Reshaping an antibody against a bacterial thioredoxin family protein

The starting design is an antibody Fv that sits across helices and neighboring loops of its target, a bacterial thioredoxin family protein. None of the binders here has been made or tested, so all structures and binding effects are computed predictions.

Target: MVKIEVLGTGCKKCEALTEAAKTAVESLGLDGQIEKITAISEITKRGVMLTPALAVNGAVVVQGKVPDVDDLCALIKKASEK

Starting design: VH: QVQLVQSGAELKKPGASVKLSCKASGYTFTDSFMSWVKQATGQGLEWIGEIAVGINKVYYNEKFKGRATLTADKSTSTAYMELRSLRSEDSAVYFCARDSSLGGLDIWGTGTTVTVSS VL: DIQMTQSPSSLSASVGDRVTITCKASDHIFDHLAWYQQKPGQAPRLLISGGSTLQTGVPSRFSGSGTGKDYTLTISSLQPEDFATYYCQQEYSSSDTFGGGTKVEIK

Numbering runs sequentially along each chain. Heavy-chain Glu50 and light-chain Asp96 form salt bridges with target Lys12, while heavy-chain Asp99 and Asp31 pair with target Lys13 and Lys65, respectively. Heavy-chain Phe33 rests against target Lys13 and Val66, and heavy-chain Ile55 covers target Ala16, Ala20 and Val69. Each design is built from the reference, the best so far, beginning with this one.

What's the binding verdict on light-chain S93T? No real change is predicted, and the reference stays. Serine and threonine both merely graze target Lys12 from CDR-L3. Light-chain Tyr92 gains contact with target Gly10, while light-chain Ser94 loses its backbone hydrogen bond to target Lys12.

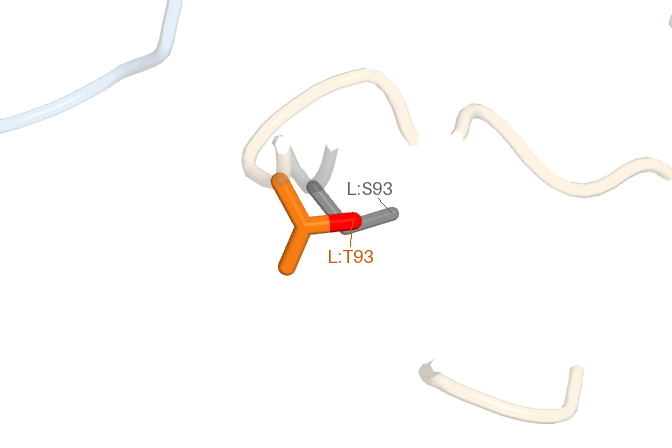
Light-chain S93T, with the old side chain gray and the new one orange; target residues, blue in other close-ups, are too distant to appear. Each close-up shows one of several predicted models, with close polar atoms joined by dashes; the discussion ignores those that don't recur across predictions.

Is binding lost with heavy-chain S101A plus light-chain F30H and S94E? No, predicted binding improves, and this becomes the reference. Heavy-chain Ala101 in CDR-H3 gives up a hydrogen bond to target Gly64 but still lies against it. Light-chain position 30 has no lasting target contact either way, and light-chain Glu94 keeps the backbone bond to target Lys12. These contacts leave the gain unexplained.

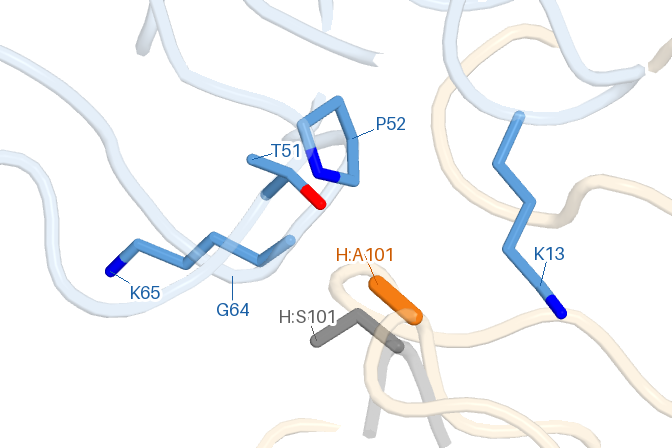
Heavy-chain S101A near target Pro52, Gly64 and Lys65.

Does heavy-chain T30Y with light-chain H32Q and D96Y disrupt association? Yes, modelled association weakens. Heavy-chain Tyr30 meets target Asp68 more fully, but light-chain Gln32 loses histidine's hydrogen bond to target Thr9, and packing around target Cys11 loosens. Light-chain Tyr96 touches target Lys12 without the former salt bridge. The losses plausibly outweigh the added packing.

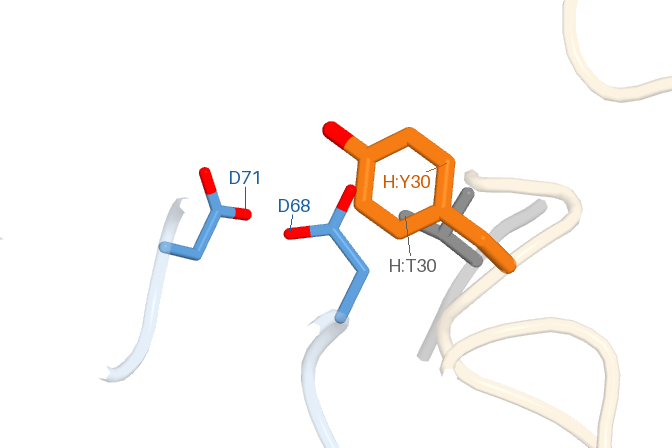
Heavy-chain T30Y near target Asp68 and Asp71.

Do heavy-chain T30V, G54K and I55D cost us anything? Yes, a large loss of binding is predicted, with no reliable placement on the target. In CDR-H2, aspartate would bring charge to the nonpolar patch at target Ala16 and Ala20, and lysine might crowd the target loop that glycine only skims. No single substitution can be blamed.

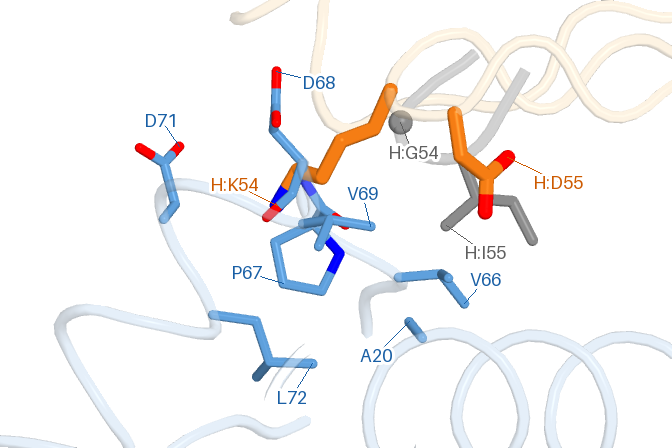
Heavy-chain I55D and G54K, overlaid on the reference pose, near target Ala20, Asp68 and Val69.

Are heavy-chain F33W and E50D a help, a hindrance, or neither? A hindrance, by prediction. In CDR-H1, tryptophan keeps phenylalanine's contacts with target Lys12 and Lys13 but trades target Val66 for Ala16. The shorter acid still pairs with target Lys12. Packing on target Glu19, Ala20 and Gly64 disappears, suggesting that the binder sits differently.

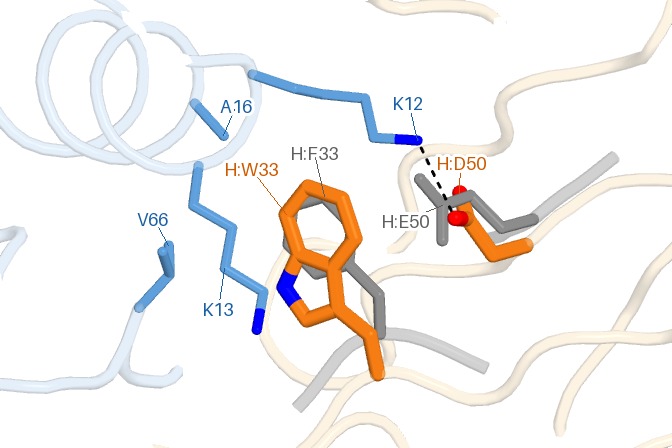
Heavy-chain F33W and E50D near target Lys12, Lys13, Ala16 and Val66.

Which way does binding move with heavy-chain D31M and G54H plus light-chain E94Q? Sharply downward in the prediction, and the binding geometry becomes uncertain. Methionine cannot reproduce aspartate's salt bridge to target Lys65, and histidine may not fit where glycine does. The light-chain position bonds through its backbone, which glutamine could in principle preserve.

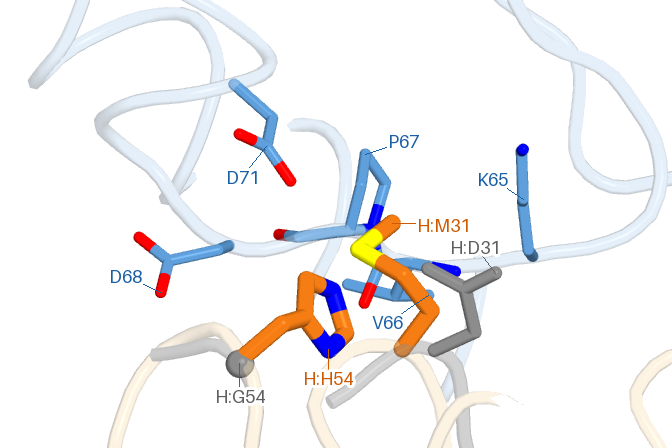
Heavy-chain G54H and D31M, overlaid on the reference pose, near target Lys65, Val66 and Asp68.

What's the verdict on heavy-chain V53P? Predicted binding hardly changes, so the reference stands. Neither residue holds the target directly. Neighboring heavy-chain Gly54 gains a backbone hydrogen bond with target Val69, and heavy-chain Ile55 reaches target Val66, perhaps offset by lost packing on target Glu19, Gly64 and Lys65.

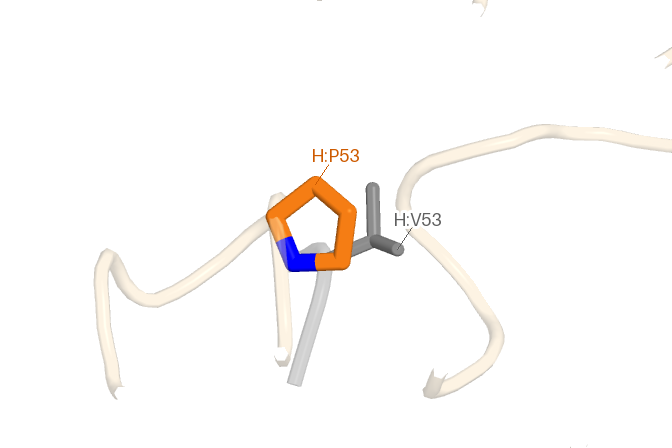
Heavy-chain V53P, with no target residue near enough to draw.

Is binding lost with heavy-chain F33V and I55M? Yes, computed binding declines steeply, and no dependable pose emerges. Valine lacks the broad ring that spans target Lys12, Lys13 and Val66, while methionine replaces a compact branched group with a flexible chain. Two packing sites may be weakened together.

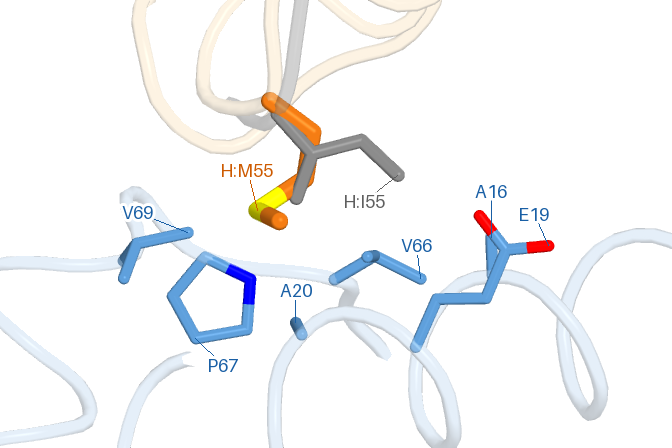
Heavy-chain I55M, overlaid on the reference pose, near target Ala16, Glu19 and Ala20.

Do heavy-chain I55V and D99I with light-chain D96E disrupt association? Yes, severely in the model, which cannot place the binder with confidence. Isoleucine removes the charge facing target Lys13, valine shortens the reach toward target Ala16 and Ala20, and glutamate lengthens the acid facing target Lys12. Their separate shares are unclear.

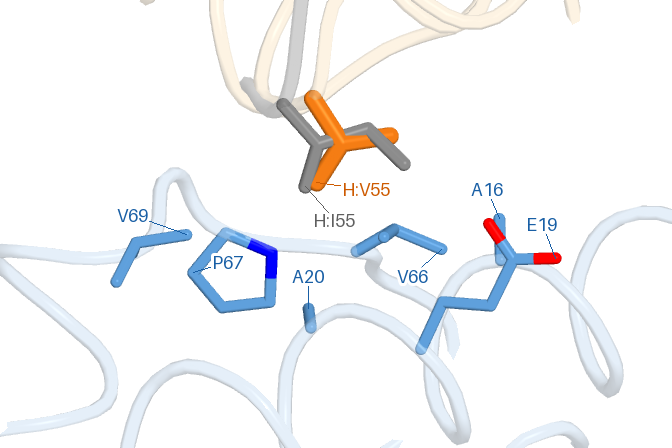
Heavy-chain I55V near target Ala16, Ala20 and Val69.

Does heavy-chain I55V alone cost us anything? Yes, binding is predicted to weaken. Valine touches target Val69 but lets go of target Ala16 and Ala20. Alanines project very little from a helix, so isoleucine's extra carbon may be needed to reach them.

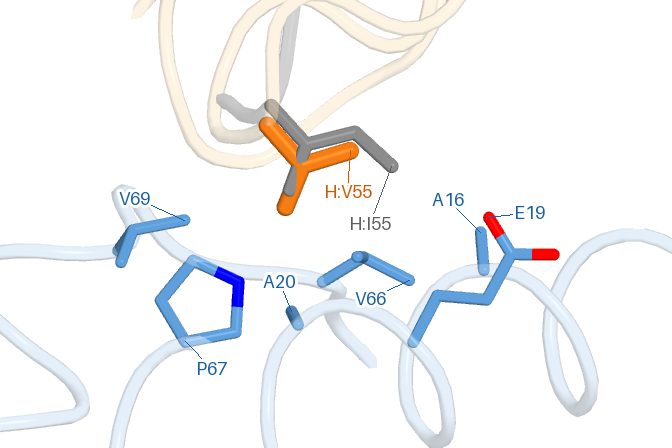
Heavy-chain I55V beside target Ala16, Ala20 and Val69.

Do heavy-chain I55V, Y59V and S100T help, hinder, or do neither? They are predicted to hinder greatly, leaving no trustworthy pose. Beyond the cost of I55V, the design removes the tyrosine ring lying against target Lys12 and adds a branch where the CDR-H3 backbone bonds to target Lys13. Either could deepen the loss.

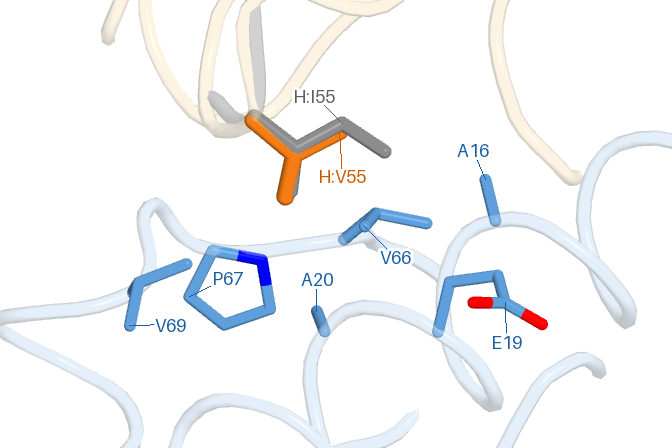
Heavy-chain I55V with target Ala16, Ala20 and Val66.

In which direction does heavy-chain A101M move binding? Neither, as computed, so alanine stays. Methionine extends the contact with target Gly64 to target Lys13, Pro52 and Lys65. More contact need not mean better binding, perhaps because immobilizing a flexible side chain carries its own cost.

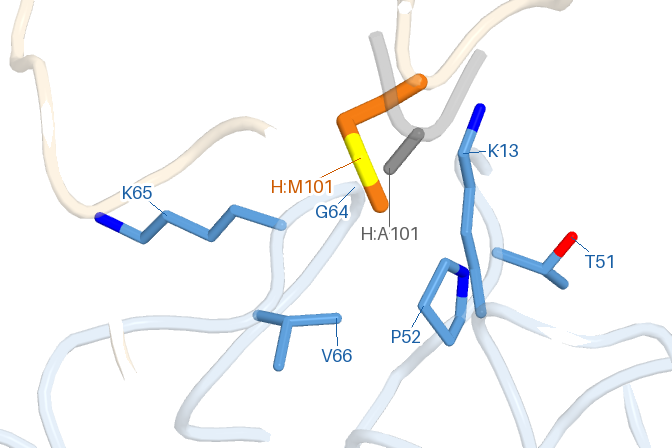
Heavy-chain A101M near target Lys13, Pro52, Gly64 and Lys65.

What's the binding verdict on heavy-chain T30Q with light-chain E94I? Unfavorable: much weaker predicted binding. Glutamine, like threonine, only brushes the loop around target Asp68. Isoleucine loses the backbone hydrogen bond to target Lys12 and removes a negative charge near it. That bond vanishes harmlessly in the light-chain S93T design, so the contacts do not fully explain this drop.

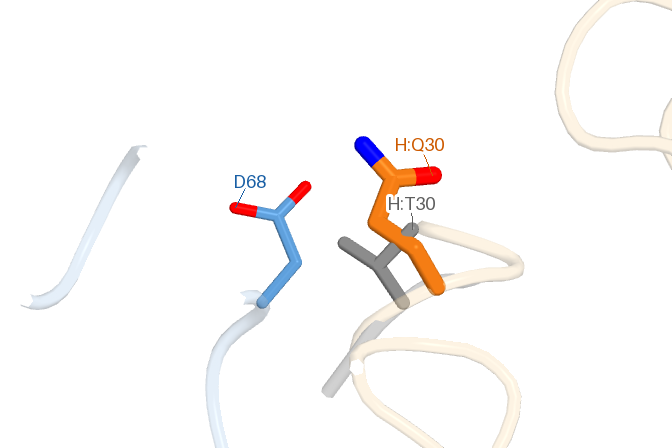
Heavy-chain T30Q near target Asp68.

Is binding lost with heavy-chain I55M alone? Yes, it is expected to decline. Methionine still covers target Ala16 and Ala20 and even adds target Glu19. Since valine also falls short, this site seems to favor isoleucine's combination of reach and branched shape.

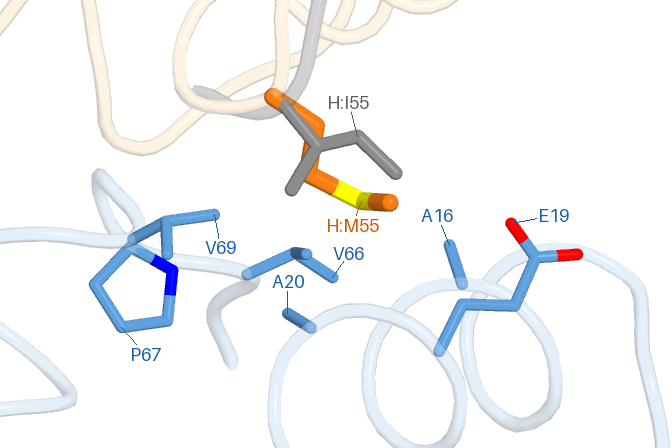
Heavy-chain I55M near target Ala16, Glu19 and Ala20.

Does heavy-chain D99K with light-chain S93N and E94N disrupt association? No, modelled association is about the same, and the reference stays. The lysine forfeits the salt bridge to target Lys13 and sits near the like charge of target Lys12. The backbone bond to target Lys12 passes from light-chain position 94 to 93, and light-chain His32 loses its bond to target Thr9. The contacts do not explain this tolerance.

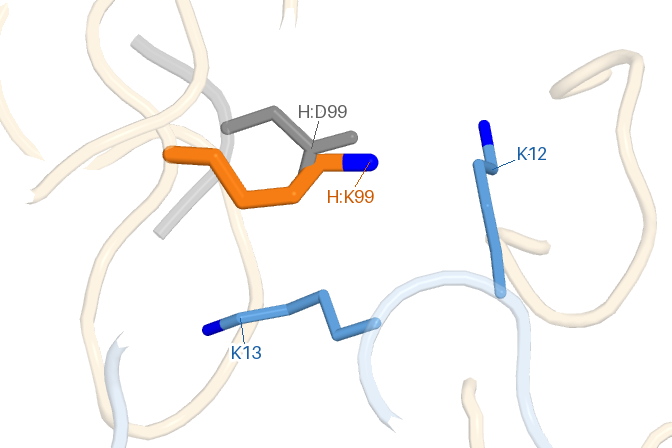
Heavy-chain D99K near target Lys12 and Lys13.

Do heavy-chain T30S and L102P cost us anything? No, the design gains predicted binding and becomes the reference. Serine skims the same target residues as threonine. Proline keeps leucine's contact with target Leu50 and adds target Gly64. Its ring may steady CDR-H3, although neither substitution is tested alone.

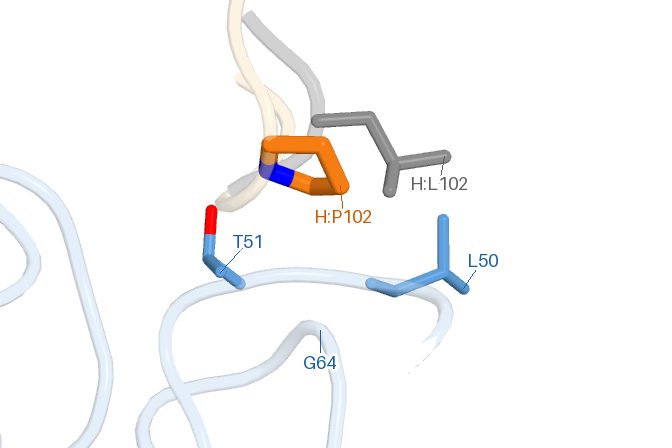
Heavy-chain L102P near target Leu50, Thr51 and Gly64.

On this reference, is heavy-chain V53P a help, a hindrance, or neither? A predicted help, and it is kept. Proline again makes no lasting target contact, and heavy-chain Gly54 again bonds to the backbone of target Val69. This time heavy-chain Ser30 also settles against target Asp68 with a hydrogen bond, though a backbone bond to target Val66 and some packing on target Ala20 and Gly64 are lost. Proline probably acts through loop shape, with a benefit that depends on the surrounding sequence.

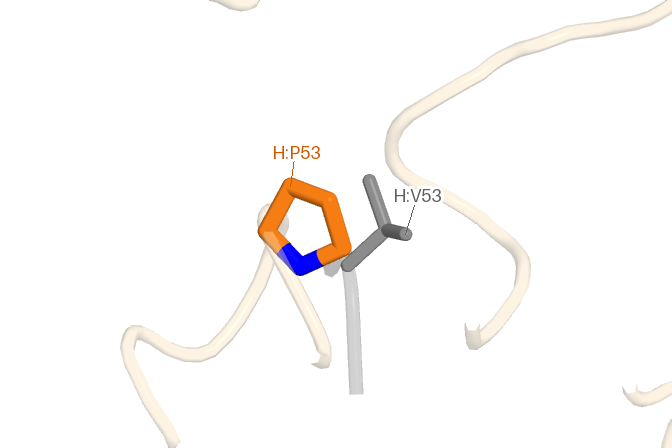
Heavy-chain V53P, with no target residue within drawing distance.

This last design is the best overall, with a confidently modelled interface and far better predicted binding than the start. It carries heavy-chain T30S, V53P, S101A and L102P, plus light-chain F30H and S94E.

Final design: VH: QVQLVQSGAELKKPGASVKLSCKASGYTFSDSFMSWVKQATGQGLEWIGEIAPGINKVYYNEKFKGRATLTADKSTSTAYMELRSLRSEDSAVYFCARDSAPGGLDIWGTGTTVTVSS VL: DIQMTQSPSSLSASVGDRVTITCKASDHIHDHLAWYQQKPGQAPRLLISGGSTLQTGVPSRFSGSGTGKDYTLTISSLQPEDFATYYCQQEYSESDTFGGGTKVEIK

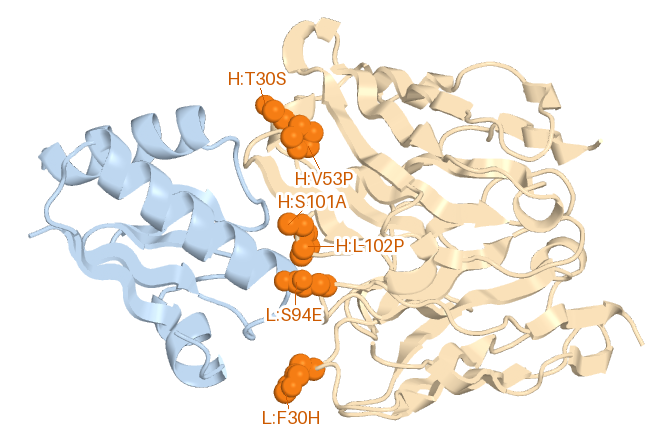
The final complex, with the target pale blue, the binder pale orange and the substituted side chains as orange spheres.

The predictions favor meeting this target's lysines with acids and aromatic rings. Heavy-chain Glu50 and Tyr59 and light-chain Asp96 surround target Lys12, heavy-chain Phe33 lies on target Lys13, and heavy-chain Asp31 pairs with target Lys65. Heavy-chain Asp99 appears more negotiable. Light-chain His32 and Tyr92 cover target Cys11. Most of these roles are inferred from contacts and combined substitutions, whereas single changes directly support isoleucine over valine or methionine at heavy-chain position 55.

Around that core, the predictions favor small residues at heavy-chain positions 30 and 54 and prolines at heavy-chain 53 and 102, with alanine sufficient at heavy-chain 101. They disfavor designs that crowd heavy-chain Gly54, replace heavy-chain Ile55, or strip away the aromatic rings lying against the target's lysines.